A surface crowded with charged side chains poses an awkward chemical problem. Its acids and bases are comfortable in water, so a binder that covers them must offer suitable partners while also fitting the greasy patches in between. Here that surface is a mostly helical site on an anaerobic benzoate catabolism transcriptional regulator from Clostridia, possibly a single domain of the protein, and the binder is a nanobody.

Target: MEYFEILGIIVCEMRKEKKMSRKTLAMETGYSSTQIGRLERGKIKNPAYKMIAEIENVLDINMRSEIENFANKSDDKIAGIYKN

Starting nanobody: DVQLVESGGGLVQAGGSLRLSCAASGFTFKDHNMYWGRQAPGKGREWVSGILVEDGYTAYASSVKGRFTISRDNAKNTLYLQMNNLKPEDTALYYCVKIIPRRPGGGGPPTLYPYWGQGTQVTVSS

Numbering runs sequentially along each chain, with no antibody scheme. All structures and binding outcomes are computed, and none has been checked by experiment. Each mutant of the nanobody is built on and compared with the best design so far, the incumbent.

## Position 52

What does L52F, an aromatic ring in place of a CDR2 leucine, do?

Result: It is predicted to strengthen binding and becomes the incumbent. The leucine lay against target R41, whereas the phenylalanine meets target C12. The pose shifts, and binder D31 loses its backbone hydrogen bond to target K16. A larger nonpolar group plausibly suits the cysteine well enough to outweigh that loss.

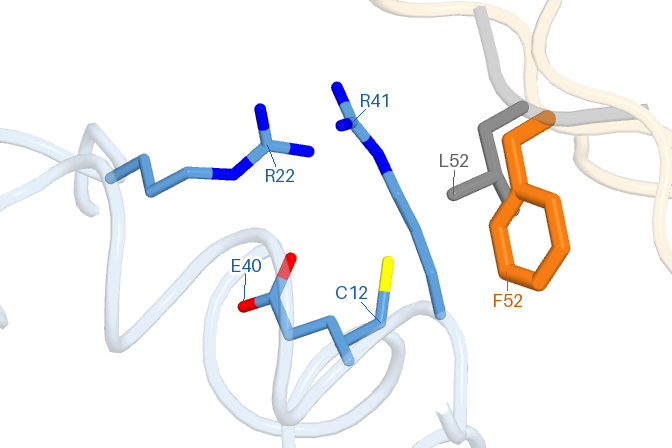
L52F near target C12, R22, E40 and R41, with the old side chain gray, the new one orange and target residues blue. Each close-up shows one of several predicted models, with close polar atoms joined by dashes; the description keeps to bonds found in a majority of the models.

## Positions 33, 103 and 111

How does N33D+R103K+T111I, spanning CDR1 and CDR3, fare?

Result: This mutant is predicted to weaken binding and is dropped. Binder N33 hydrogen-bonded to target E13, T111 touched target N69, and R103 had no lasting partner. The mutant cannot be placed reliably, but one suspect is the aspartate, which would confront E13 with another negative charge.

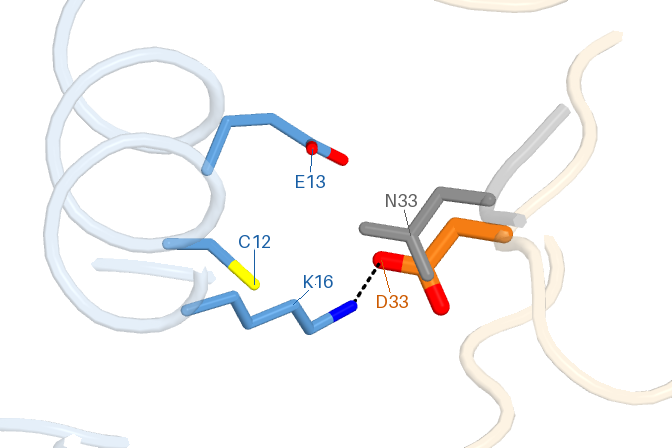
N33D beside target C12, E13 and K16.

## Positions 99, 110 and 111

What follows from I99R+P110G+T111E, all in CDR3?

Result: Predicted binding diminishes sharply, so the incumbent stays. Binder I99 rested on target E13 and F70, P110 on target M14, and T111 on target N69. No trustworthy pose emerges. Replacing nonpolar side chains with a charge and a flexible glycine may undermine the loop's packing.

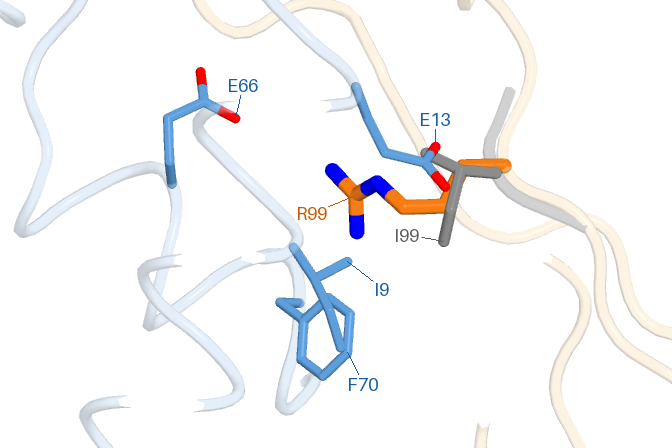
I99R among target I9, E13, E66 and F70.

## Positions 35, 57 and 104

Y35D+Y57R+P104L touches every CDR. What is the effect?

Result: The combination is predicted to be very harmful and is discarded. Binder Y35 covered target I9 and hydrogen-bonded to target E13, Y57 engaged target R41 and K43, and P104 had no regular contact. The new arrangement is uncertain, but both new charges could land near charges of their own sign.

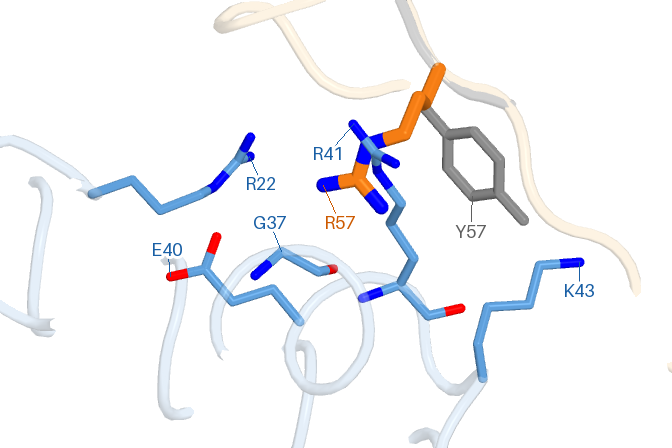
Y57R laid onto the incumbent's pose, near target R22, R41 and K43.

## Positions 57, 99 and 115

What happens with the smaller polar side chains of Y57T+I99T+Y115Q?

Result: Binding is predicted to weaken greatly, and the incumbent holds. Binder Y115 had no consistent partner, but Y57 met target R41 and K43, and I99 met target E13 and F70. Threonine at 99 may offer the phenylalanine too little nonpolar surface, although without a dependable pose that remains a guess.

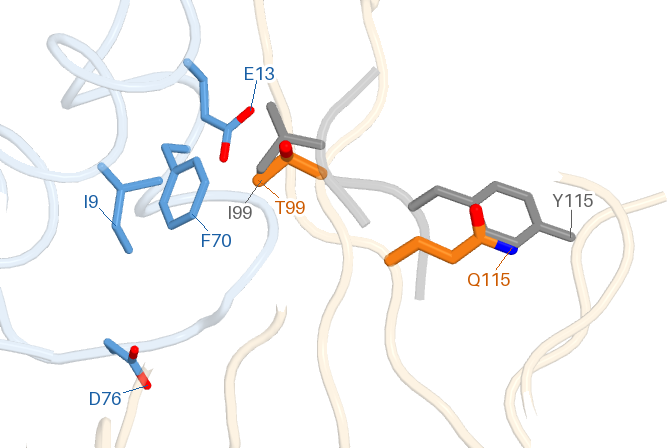
I99T and Y115Q with target I9, E13, F70 and D76.

## Positions 33, 54 and 114

How does N33Y+E54W+P114D, with a mutation in each CDR, compare?

Result: It is predicted to diminish binding severely and is set aside. Binder E54 formed salt bridges with target R15 and R22, which tryptophan cannot reproduce. Binder N33's hydrogen bond to target E13 and P114's packing against target K73 are also at stake. The docking is unresolved, and any of these changes could contribute.

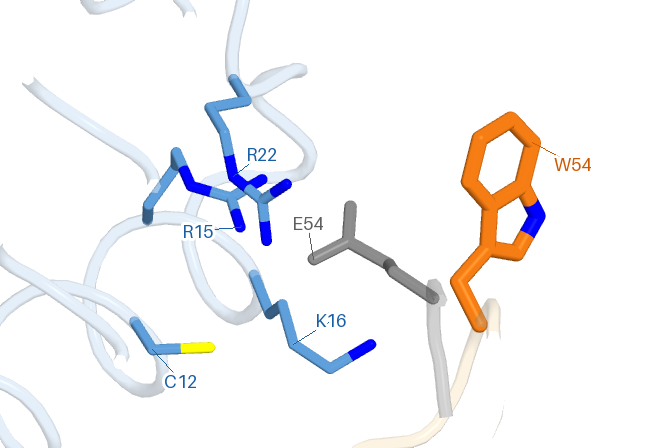
E54W superimposed on the incumbent's pose, near target R15, K16 and R22.

## Positions 54, 57 and 111

What if E54R+Y57D+T111H rearranges the charges of CDR2 and also alters CDR3?

Result: A large loss of binding is predicted, leaving the incumbent in place. No convincing complex is found. Arginine at 54 would face target R15 and R22, presumably turning attraction into repulsion despite removing an acid near target E40. The residues that met target R41, K43 and N69 change too.

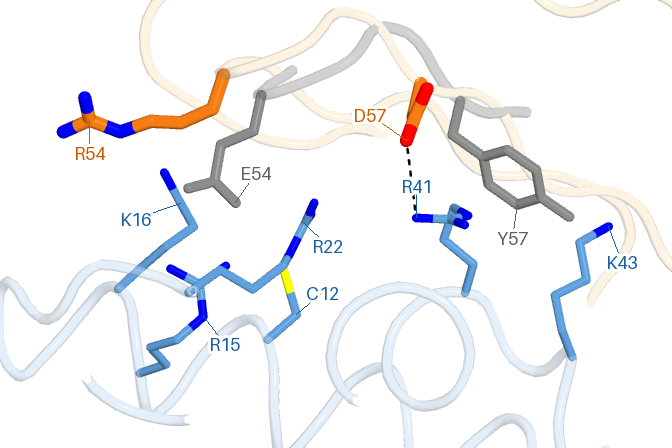
Y57D and E54R with target R15, R22, R41 and K43.

## Positions 101, 104 and 113

What comes of P101A+P104R+Y113I, which removes two CDR3 prolines and a tyrosine?

Result: This set is predicted to boost binding, and all three mutations carry forward. Binder A101 touches target E17 as the proline did, and position 104 still has no settled partner. Binder Y113 lay on target N69, while the isoleucine only grazes target K73. These contacts do not explain the gain.

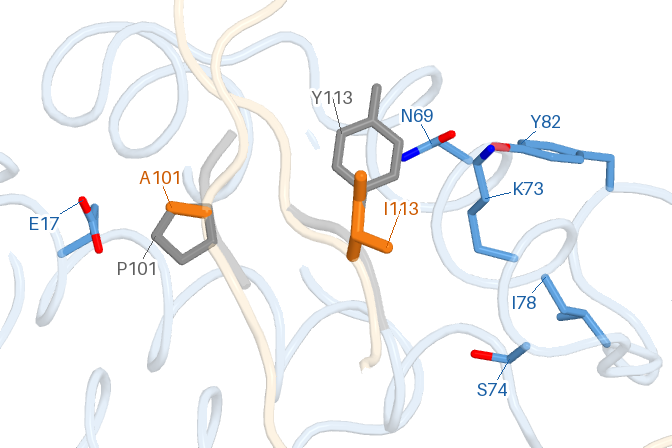
Y113I and P101A near target E17, N69, K73 and S74.

## Positions 57, 112 and 115

How does the interface respond to Y57N+L112M+Y115R in CDR2 and CDR3?

Result: The mutant is predicted to strengthen binding and takes over as incumbent. Binder M112 keeps the leucine's contacts with target E13 and M14, trading target I10 for E17. Binder N57 gives up the tyrosine's hold on target K43 and merely brushes target R41, while R115 has no stable partner yet.

The pose moves as well. Binder R45 gains a backbone hydrogen bond with target M1, F52 reaches target R41, and E54 bonds to target R22's backbone while escaping target E40. Binder D55 loses its salt bridge to R41. The overall refit may matter more than any single mutation.

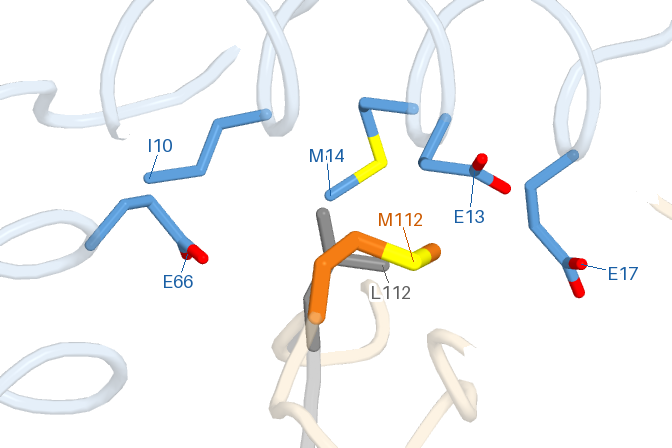
L112M among target I10, E13, M14, E17 and E66.

## Position 111

What does T111D, a lone new acid in CDR3, achieve?

Result: It is predicted to be harmful, so threonine stays. The aspartate exchanges packing on target N69 for a salt bridge with target K73. Binder P109 picks up target I61 and R102 is no longer close to the like-charged K73, but P110 loses target E17. Apparently a new ion pair need not repay disturbed packing.

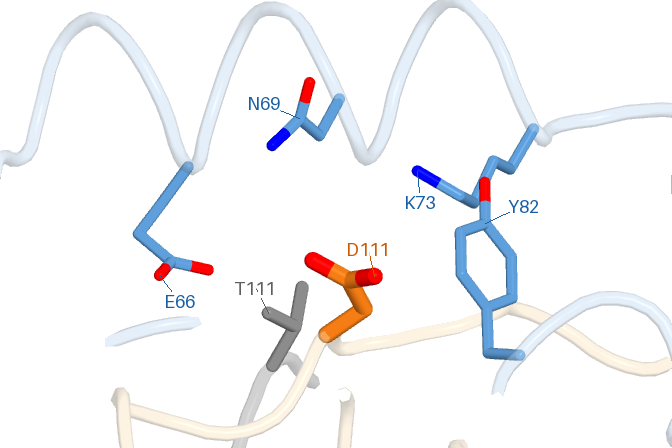
T111D with target E66, N69, K73 and Y82.

## Positions 58, 100 and 110

What about T58A+I100V+P110L, which puts nonpolar residues into CDR2 and CDR3?

Result: These mutations are predicted to be helpful together, and all are kept. Binder L110 spans target M14 and E17, where the proline touched only E17. Binder V100 gains contact with target D75, while A58 loses a faint one with target R41. Binder R103 forfeits a salt bridge to E17, but R102 leaves the like-charged target K73. Broader packing may explain the gain.

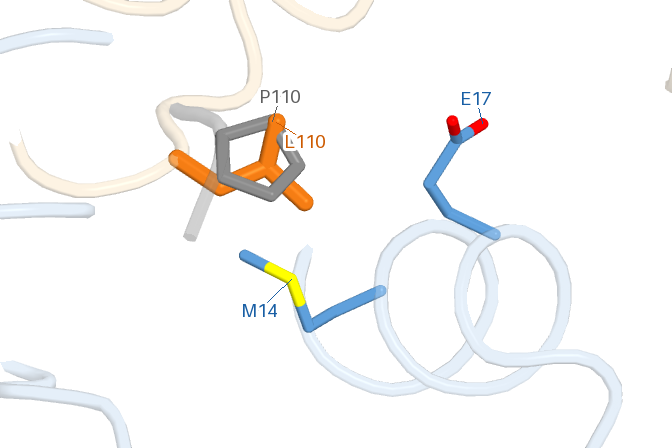
P110L beside target M14 and E17.

## Positions 33, 101 and 102

Where does N33K+A101L+R102G, in CDR1 and CDR3, lead?

Result: Predicted binding falls steeply, and the mutant is rejected. Its pose is undetermined. Glycine cannot keep binder R102's salt bridge with target D75, and leucine may crowd the spot where A101 met target E17. Lysine at 33 could pair with target E13, but would also approach target K16, which the asparagine touched.

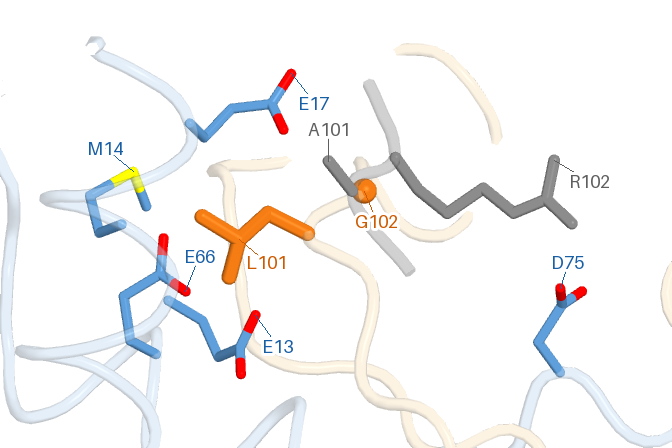
A101L and R102G overlaid on the incumbent's pose, near target M14, E17 and D75.

## Positions 54, 59 and 111

How do the larger side chains of E54Y+A59Q+T111H in CDR2 and CDR3 fare?

Result: They are predicted to weaken binding drastically, and none is retained. No reliable placement is found. Tyrosine removes the charge that paired binder E54 with target R15, a likely cost. Binder A59 against target R41 and T111 against target N69 may also have little room to grow.

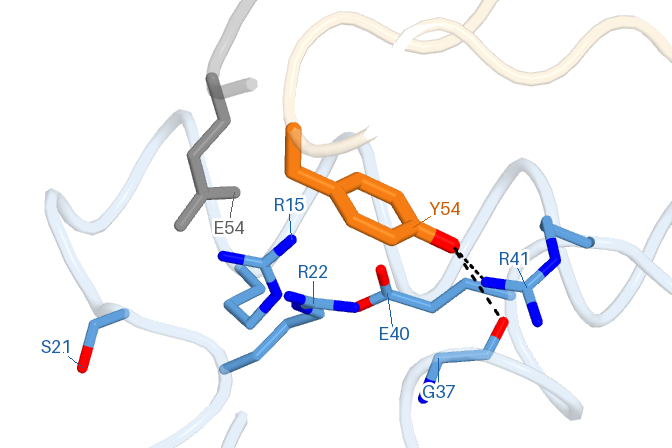
E54Y near target R15, R22, E40 and R41.

## Positions 52, 57 and 110

What is the effect of F52M+N57H+L110I, in the same two loops?

Result: The incumbent stands, as this mutant is predicted to diminish binding greatly. Binder M52 loses the ring's contacts with target C12 and R41, and I110 keeps target M14 but not E17. Binder H57 reaches R41, W47 gains target F70, and T111 bonds to target E66. That seems poor compensation, since binder R45, A59 and Y60 also release target M1, R41 and K43, respectively.

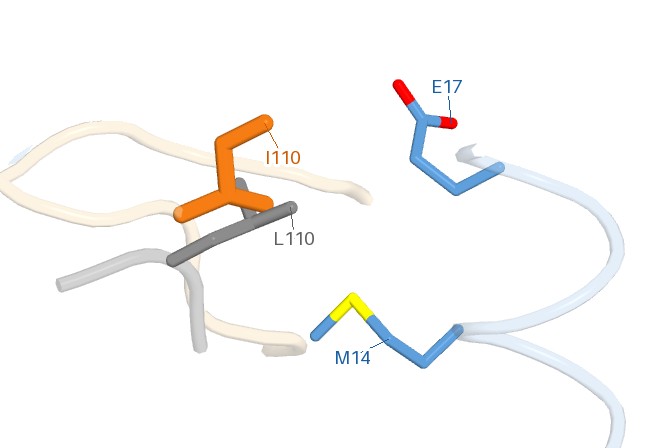
L110I with target M14 and E17.

## Positions 110, 114 and 115

L110P+P114F+R115Y restores two starting CDR3 residues and adds a phenylalanine. What happens?

Result: It is predicted to be highly harmful and goes no further. Binder P114 had a backbone hydrogen bond with target D75, and R115 had by now formed a salt bridge to it. Both vanish, although F114 touches target F70, K73 and S74. Binder P110 trades target E17 for E66. The shifted pose also brings binder E54 near target E40 and binder K65 near target K43, like-charge pairings that probably add to the cost.

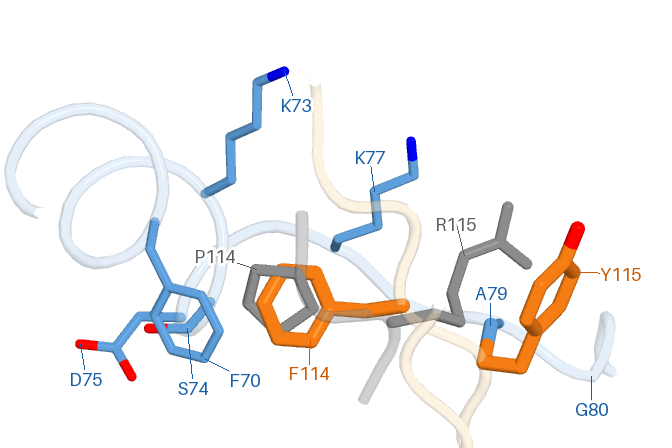
P114F and R115Y around target F70, K73, S74, D75 and G80.

## Positions 31, 35 and 53

How does D31Y+Y35D+V53I, across CDR1 and CDR2, perform?

Result: A major weakening of binding is predicted, so the incumbent remains. The pose is unclear. Binder D31 and V53 only skimmed target K16, making Y35 the likelier loss: aspartate can neither cover target I9 as well nor donate the hydrogen bond to target E13.

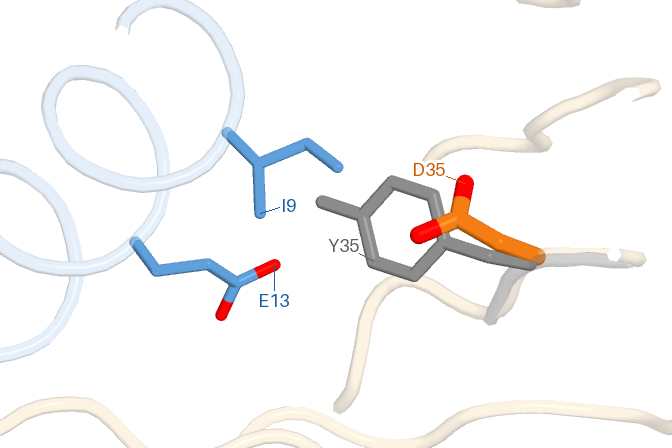
Y35D mapped onto the incumbent's pose, beside target I9 and E13.

## Positions 99, 113 and 115

What does I99Y+I113E+R115W do to CDR3?

Result: It is predicted to diminish binding markedly and is not adopted. Binder Y99 retains target I9, E13 and F70. However, E113 keeps only target K73, losing N69, S74 and D75, and W115 swaps the D75 salt bridge for contact with target Y82. As the pose shifts, binder W116 leaves target M1 for I78. Letting go of D75 is a plausible cause.

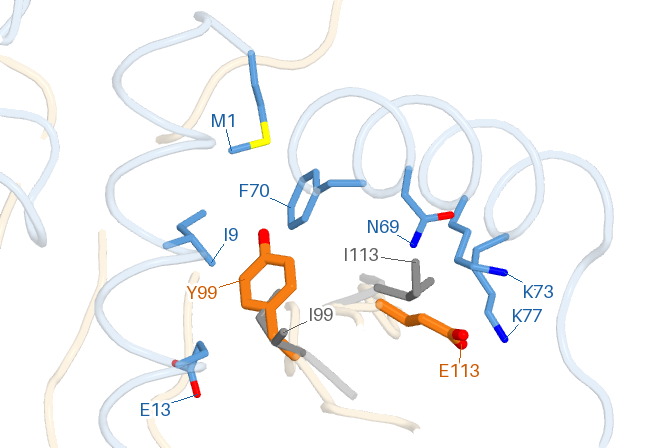
I99Y and I113E with target I9, E13, N69, F70 and K73.

## What this target wants

The best design overall carries L52F+Y57N+T58A+I100V+P101A+P104R+P110L+L112M+Y113I+Y115R. It has a confidently modelled interface and is predicted to bind far better than the starting nanobody.

Final nanobody: DVQLVESGGGLVQAGGSLRLSCAASGFTFKDHNMYWGRQAPGKGREWVSGIFVEDGNAAYASSVKGRFTISRDNAKNTLYLQMNNLKPEDTALYYCVKIVARRRGGGGPLTMIPRWGQGTQVTVSS

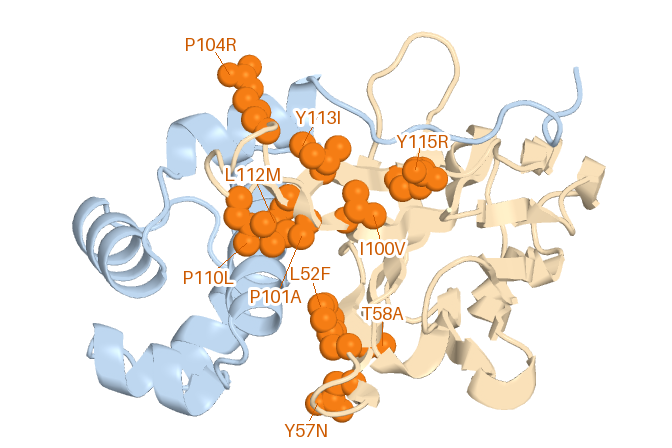
The final complex, with the target pale blue, the binder pale orange and side chains that differ from the start as orange spheres.

The predictions favor an acidic CDR2, with binder E54 and D55 facing target R15 and R22, and an aromatic ring at 52 against target C12 and R41. In CDR1 they favor neutral hydrogen-bonding partners for target E13, namely N33 and Y35, with the tyrosine also covering target I9.

In CDR3, the preference is for nonpolar packing: binder I99 on target I9 and F70, L110 and M112 on target M14 and E17, and I113 on target N69 and K73. Target D75 is met by binder R102, R115 and the backbone of P114, while framework residues R45, W47 and W116 hold target M1.

Most mutations came in groups, so these assignments are inferences. With that caution, the predictions argue against removing the acid at 54, putting charges at 33 or 35, abandoning target D75, or trading the packing of binder T111 for a salt bridge.